# Minibinder variants against Raineyella UPF0102 protein GA0111570_10888

The target was UPF0102 protein GA0111570_10888 from Raineyella.

Target sequence: MDAQQEQERRVVAGWGEDLAAQTLEADGMVVVARNWRCRAGEVDIIALEDDPDDGTVLVVCEVKTRVGYDFGDPLEAITPQKMSRMRTVTTAYLAEGRVRAARVRFDAVGIVVSGDRPPVLTHVRGIA

Starting minibinder: MSERMKRLLAQLEEKERRVREAERELREAIRAGDERKTRLWRILLQLRIAFKAIVEGQIEKERQ

This is the structural model for those sequences.
């Protein structure tokens, strides 16, 4: 993969993350952090959702954007190793005390973009 | 008109402006014969249209 192709993928992925964040907000969540990083890694979106049964839920969401009909489901890239890293980063985030939540949930958003039709966005609540 | 509706209408104007910007960039890329840039802006235009559609849906829900 050449450098120009990699840059284009990063640009598209950035817009895909923005679309995901806006979608979560339209669904009633409050995005409190984007691309939050600690020594253990990074998570794409951290949001709060008020659930009538569960109280305030901290939603940690990974976003994967693919161009066209590239091989594989964009959400297949979320491995057990990635989940372990997401949990560790989430623990670090909560330790900083910026928000309070009764529960933590991990979500994923897959976005397929092609240029010749609307993007297809799939939001999976509770990926583990 | 509610404050939320005022905010949504302002957001719609912003998204419409961003769509027009992407349309201009796409036209420029096509005119220049830049196939890589043309493919990129076709994708970005679809994404900006999707942003606009989200706000349109929020406006529709607010009217109900």
């Amino acid at each position: 993969m050449d450098a120009q192709q990699e840059q284009e993928r990063r640009v598209v992925a950035g817009w895909g993350e923005d679309l995901a964040a806006q979608t979560l907000e339209a669904d009633g969540m409050v995005v409190v952090a984007r691309n939050w990083r600690c020594r253990a890694g990074e998570v794409d979106i951290i949001a709060l959702e008020d659930d009538p049964d569960d109280g305030t839920v901290l939603v940690v969401c990974e976003v994967k954007t693919r161009v066209g009909y590239d091989f594989g489901d964009p959400l297949e890239a979320i491995t057990p190793q990635k989940m372990s890293r997401m949990r560790t980063v989430t623990t670090a985030y909560l330790a900083e005390g910026r928000v309070r939540a009764a529960r933590v949930r991990f979500d994923a958003v897959g976005i397929v973009v092609s240029g010749d039709r609307p993007p297809v966005l799939t939001h999976v609540r509770g990926i583990a | 008109m509610s404050e939320r509706m005022k905010r949504l209408l302002a957001q719609l104007e912003e998204k419409e402006r961003r769509v027009r910007e992407a349309e201009r960039e796409l036209r420029e890329a096509i005119r220049a014969g830049d196939e890589r840039k043309t493919r990129l802006w076709r994708i970005l235009l679809q994404l900006r249209i999707a942003f606009k559609a989200i706000v349109e849906g929020q406006i529709e829900k607010e009217r109900q």

All structures and binding outcomes here were computed, not measured.

## Trial 1: Q46F/R48L

Both replacements were in binder helix 2, where Gln46 lay against target loop residues Gly115 and Arg117, and Arg48 against target Trp15. The Q46F/R48L form was predicted to perform far better than the starting design and became the reference.

Phe46 additionally reached target Asp116 and Pro118, while Leu48 stayed on Trp15. Leucine may suit the indole ring better than a flexible, charged arginine, but this trial alone could not separate the replacements.

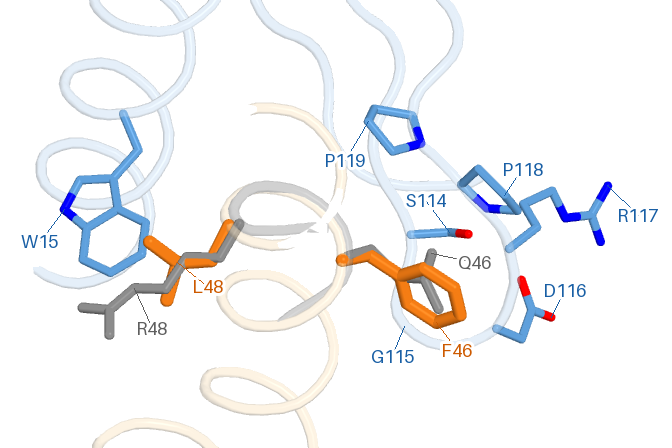
Q46F/R48L near target Trp15 and loop Ser114 to Pro119, with old side chains gray, new ones orange and target residues blue. Dashes in these pictures mark polar contacts in a single prediction; the text follows the consensus of the predictions, so the two can differ.

## Trial 2: L44F

Binder Leu44, in helix 2, rested on the target's helical Val11 and Trp15. With L44F, predicted affinity fell sharply, and leucine was retained.

The variant could not be placed reliably on the target. A rigid phenyl ring was possibly too bulky for the site.

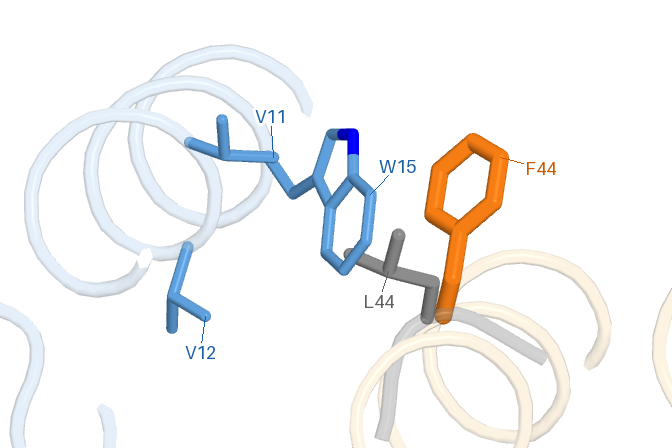
L44F beside target Val11, Val12 and Trp15.

## Trial 3: R36N

Arg36 in binder helix 2 formed a salt bridge with target Asp2 and touched Gln5. Once R36N was made, the binder was expected to grip about as tightly as the reference, which was kept.

Asn36 only grazed target Gln4 and Glu8, suggesting that the salt bridge was dispensable in this background.

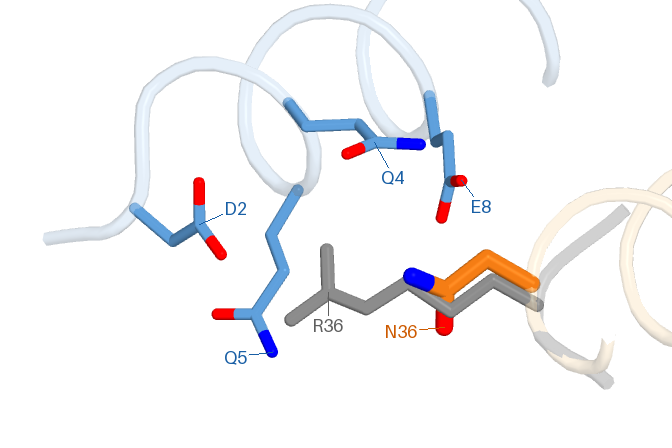
R36N with target Asp2, Gln4, Gln5 and Glu8.

## Trial 4: F46Y

Binder Phe46 lay along the target loop from Gly115 to Pro118. F46Y, which added a hydroxyl, was predicted to favor complex formation strongly and gave the new reference.

Tyr46 touched the same residues. Elsewhere, binder Gln11 gained a hydrogen bond to target Gln22, and binder Leu44 and Val55 reached target Val12 and Gln22 respectively, while binder Phe51 left Trp15. A more polar ring may have suited the loop, or the binder may have settled differently.

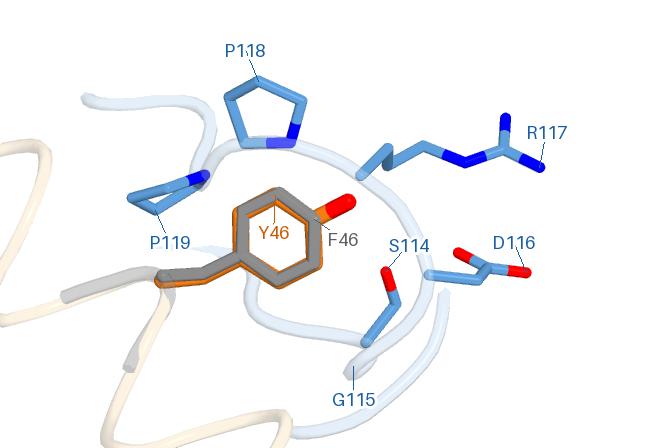
F46Y along target residues Ser114 to Pro119.

## Trial 5: R42T/I43Y

In binder helix 2, Arg42 touched target Gly115, and Ile43 sat among target Val12, Val67, Val113 and Ser114. Compared with the reference, the R42T/I43Y variant bound far more weakly in the model and was dropped.

Both positions kept their partners, and Tyr43 added Gly115. Binder Arg39 gained a salt bridge to target Glu8, but binder Gln11 lost its hydrogen bond. Tyrosine may have fitted poorly among the valines, though Thr42 could also have contributed.

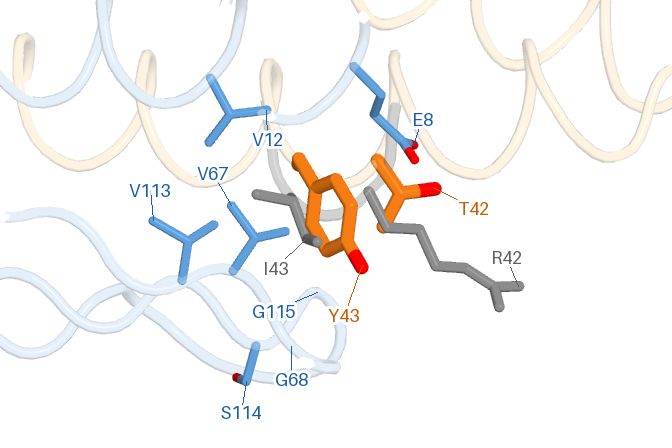
R42T/I43Y near target Val12, Val67, Val113 and Gly115.

## Trial 6: R36Q

Binder Arg36 paired with target Asp2 and lay against Gln5 and Glu8. Against the target, the R36Q form was predicted to perform worse than the reference, so arginine stayed.

Gln36 just brushed target Gln4 and Glu8. Asparagine had given up the same salt bridge without evident cost, so lost charge was an incomplete explanation. Changes elsewhere may have mattered, including binder Gln11 and Leu44 parting from target Gln22 and Val11.

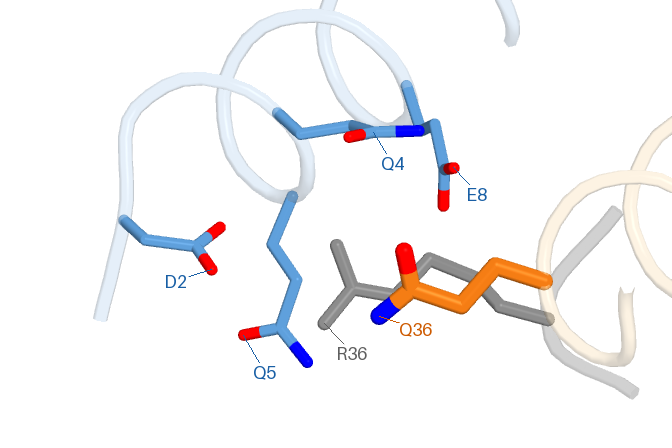
R36Q with target Asp2, Gln4, Gln5 and Glu8.

## Trial 7: L48R/K61Q

Binder Leu48 rested on target Trp15, while Lys61, near the end of helix 2, scarcely reached target Ala26. With L48R/K61Q, computed affinity fell steeply, and neither replacement was kept.

Arg48 still met Trp15, but binder Arg18 lost that contact, and Gln61 had no stable partner. The result agreed with a preference for leucine at position 48, without isolating it.

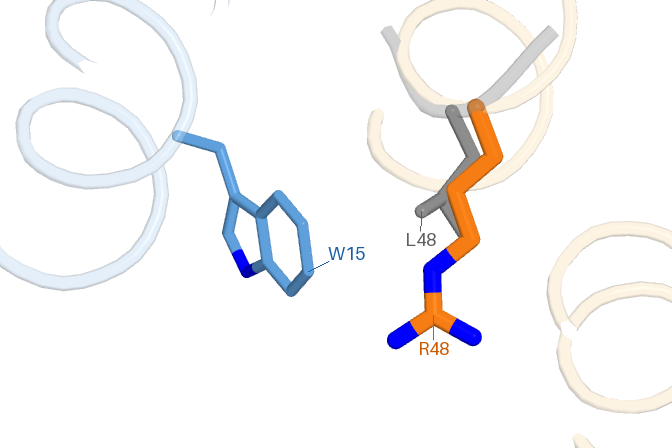
L48R beside target Trp15.

## Trial 8: R18K

Arg18, in binder helix 1, leaned on target Trp15. After R18K, the binder was expected to hold the target about as tightly as before, and the reference stood.

Lys18 preserved the contact. Either long, positively charged side chain could apparently serve beside the indole ring from this position.

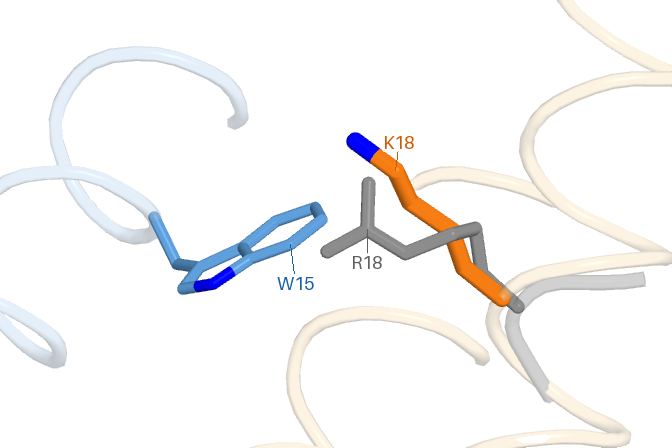
R18K beside target Trp15.

## Trial 9: Y46Q

Binder Tyr46 covered target Gly115 through Pro118. Y46Q likely favored complex formation, according to the prediction, and the variant became the reference.

Gln46 touched target Gly115, Arg117 and Pro119. A flexible polar side chain may suit this loop better than either aromatic ring. The reference now differed from the start only by R48L, which pointed to Leu48 as the source of the gain in trial 1.

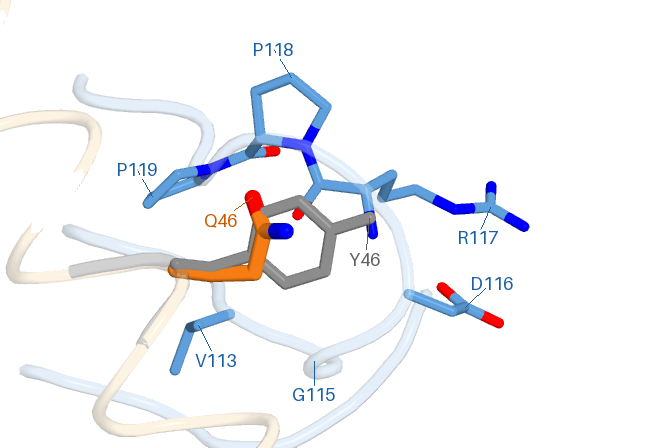
Y46Q near target Val113 and Gly115 to Pro119.

## Trial 10: R18Y/A50I

Binder Arg18 touched target Trp15, and Ala50 in helix 2 sat against target Leu19 and Pro119. Set against the reference, the R18Y/A50I variant was modelled as binding much more weakly and was discarded.

Both new residues kept those partners. Binder Gln46 gained hydrogen bonds to the backbone of target Gly115 and Arg117, but binder Ile43 and Leu47 lost target Val67 and Trp15 respectively. Isoleucine may have crowded a space sized for alanine, although Tyr18 could have shared responsibility.

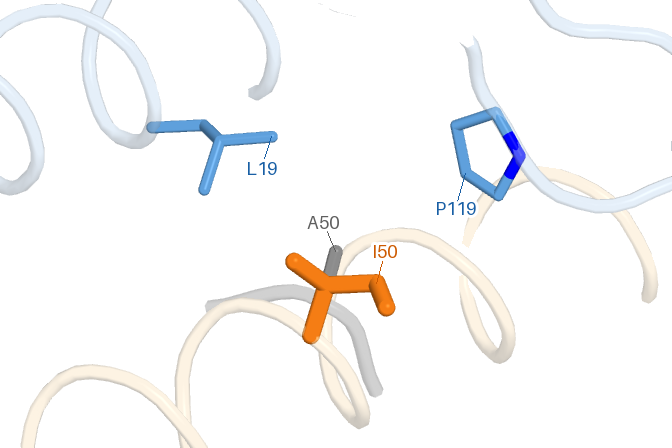
A50I with target Leu19 and Pro119.

## Trial 11: R36L/L44H

Binder Arg36 formed salt bridges with target Asp2 and Glu8, and binder Leu44 nestled against target Val11, Val12 and Trp15. The R36L/L44H form performed far worse than the reference in the prediction and was rejected.

No dependable bound arrangement emerged. A polar histidine on a hydrophobic patch was a plausible cause, alongside the removal of the charge at position 36.

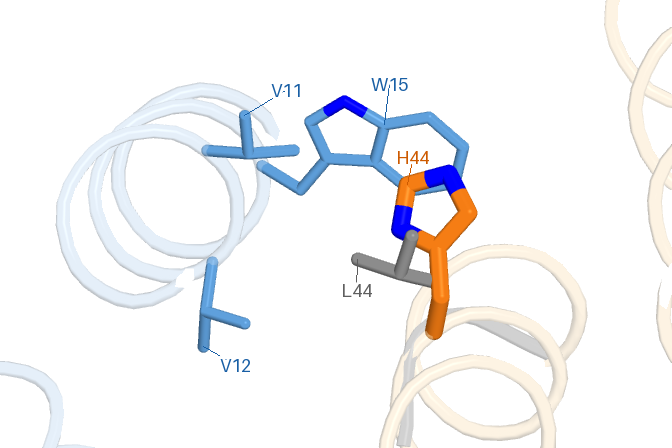
L44H laid onto the earlier design's pose, with target Val11, Val12 and Trp15.

## Trial 12: Q58H/K61M

Late in binder helix 2, Gln58 hydrogen-bonded to target Gln22 and touched Ala26, which binder Lys61 only skimmed. With Q58H/K61M, predicted affinity dropped greatly, leaving the reference unchanged.

His58 kept Ala26 but lacked the hydrogen bond, and Met61 made no lasting contact. Binder Gln11 and Val55 also disengaged from Gln22, so disruption around that target residue may explain the pair's cost.

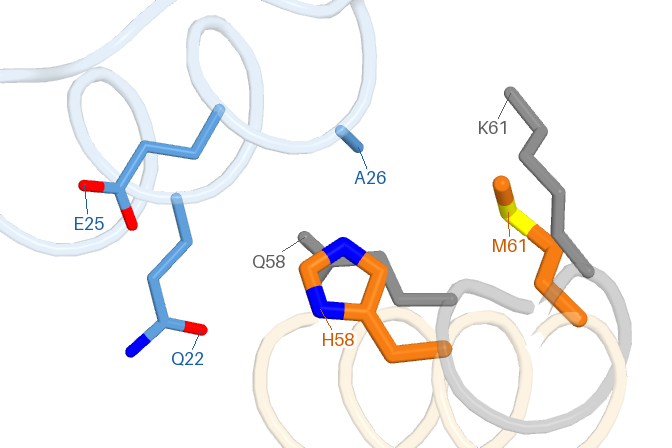
Q58H/K61M near target Gln22, Glu25 and Ala26.

## Trial 13: L44M

Binder Leu44 contacted target Val11, Val12 and Trp15. Once L44M was made, the binder was expected to grip far more loosely than the reference, and leucine remained.

Met44 kept Val11 and Trp15 but missed Val12. As both methionine and phenylalanine had fared poorly, the site probably required leucine's branched shape as well as its hydrophobicity.

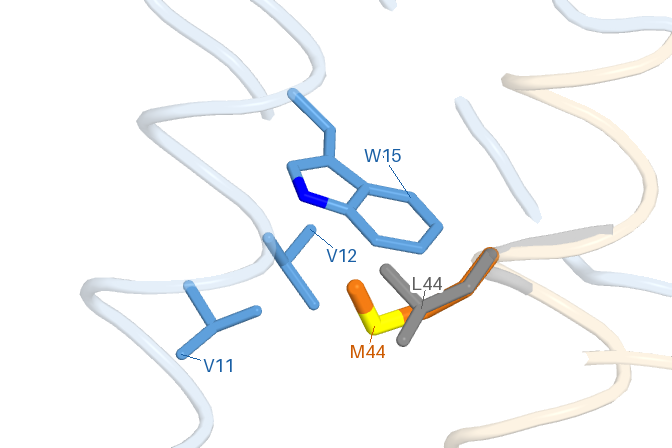
L44M beside target Val11, Val12 and Trp15.

## Trial 14: L47M/K61E

Leu47, midway along binder helix 2, touched target Trp15, Val113 and Pro119, while binder Lys61 lay at the fringe of target Ala26. L47M/K61E was predicted to disfavor complex formation and was not carried forward.

Met47 lost Pro119, and Glu61 had no consistent partner. Poorer packing was one possible cause; adding negative charge against an acidic target was another.

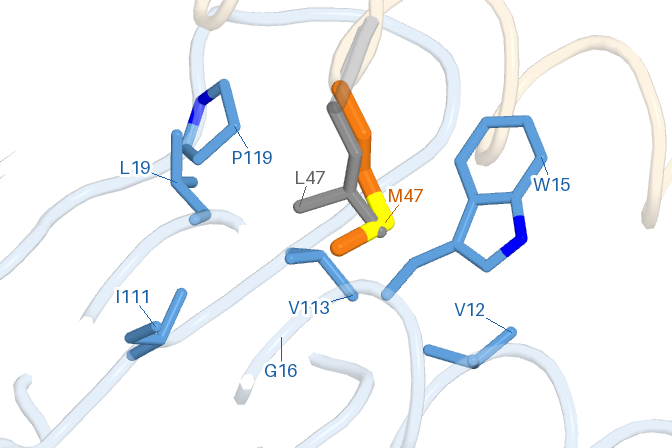
L47M among target Trp15, Leu19, Ile111, Val113 and Pro119.

## Trial 15: I54L

Ile54 in binder helix 2 lay against target Gln22 and Thr23. The I54L variant and the reference were computed to bind about equally, so the reference was kept.

Leu54 touched the same residues, suggesting that the location of the side-chain branch mattered little here.

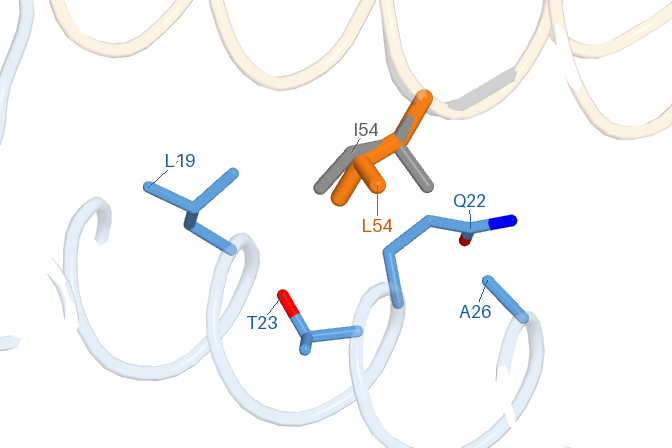
I54L with target Leu19, Gln22, Thr23 and Ala26.

## Trial 16: F51I/I54V

In binder helix 2, Phe51 covered target Asp18, Leu19 and Gln22, and Ile54 met target Gln22 and Thr23. The F51I/I54V form was predicted to perform better than the reference and took its place.

Ile51 exchanged Gln22 for target Trp15, and Val54 kept only Gln22. Binder Leu44 no longer touched Trp15. The smaller side chains may have seated more comfortably against the target helix, but neither was tested alone.

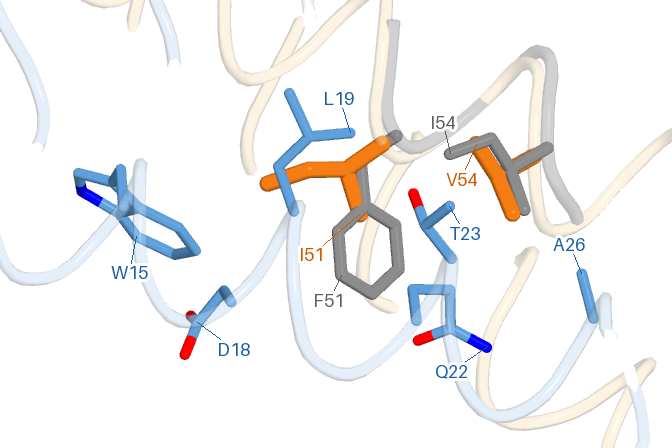
F51I/I54V along target Trp15, Asp18, Leu19, Gln22 and Thr23.

## Trial 17: R42K/Q46R

Binder Arg42 touched target Gly115, and binder Gln46 touched Gly115, Arg117 and Pro119. With R42K/Q46R, modelled affinity stayed about where it was, and the reference was retained.

Lys42 kept Gly115, while Arg46 added target Pro118 and a hydrogen bond to the Asp116 backbone. The cost of ordering a long side chain beside target Arg117 may have offset these additions.

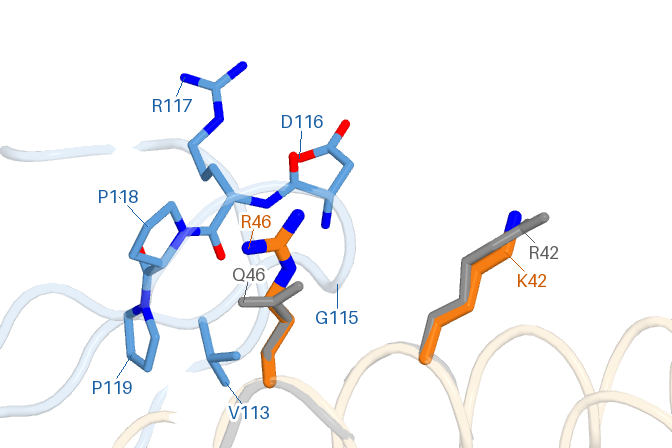
R42K/Q46R near target Val113 and Gly115 to Pro119.

## Trial 18: V54F

Binder Val54 touched only target Gln22. After V54F, the binder was expected to hold the target more loosely than the reference did, so valine was kept.

Phe54 spread across target Leu19, Gln22, Thr23 and Ala26. Despite its wider reach, the ring probably fitted between the helices less well than an aliphatic side chain.

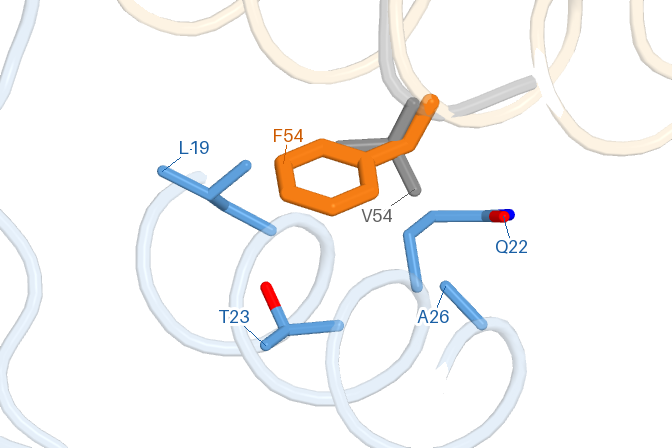
V54F with target Leu19, Gln22, Thr23 and Ala26.

## Final design and target preferences

The best design overall came from trial 16. It carried R48L/F51I/I54V, had a confidently modelled interface and was predicted to bind far better than the start.

Final sequence: MSERMKRLLAQLEEKERRVREAERELREAIRAGDERKTRLWRILLQLLIAIKAVVEGQIEKERQ

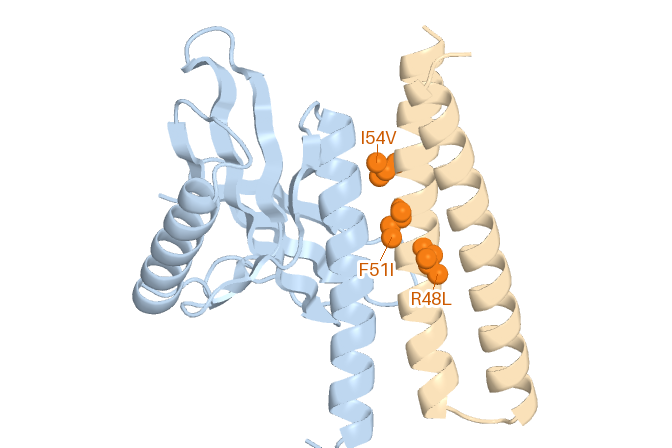
The final complex, with the target pale blue, the binder pale orange and side chains differing from the start as orange spheres.

The predictions favored a binder helix with an aliphatic face over target Val11, Val12, Trp15, Leu19, Val113 and Pro119. The clearest preferences were for binder Leu44 on Val11 and Val12, and binder Leu48 on Trp15. Binder Ile43, Leu47, a small Ala50 and Ile51 completed that face, although their support came from paired replacements. Position 54 accepted modest aliphatic side chains.

At the edges, the predictions favored polar binder residues: glutamine at 46 along the target loop, and Gln11 and Gln58 hydrogen-bonded to target Gln22. Arginine or lysine served at binder positions 18 and 42, and nothing tried improved on binder Arg36 near target Asp2 and Glu8.

They argued against phenylalanine or methionine at binder position 44, arginine at 48, and aromatic rings at 46 or 54. Less certainly, they disfavored histidine at 44 or 58 and extra bulk at 43 or 50. A close fit appeared to matter more than reaching additional target residues.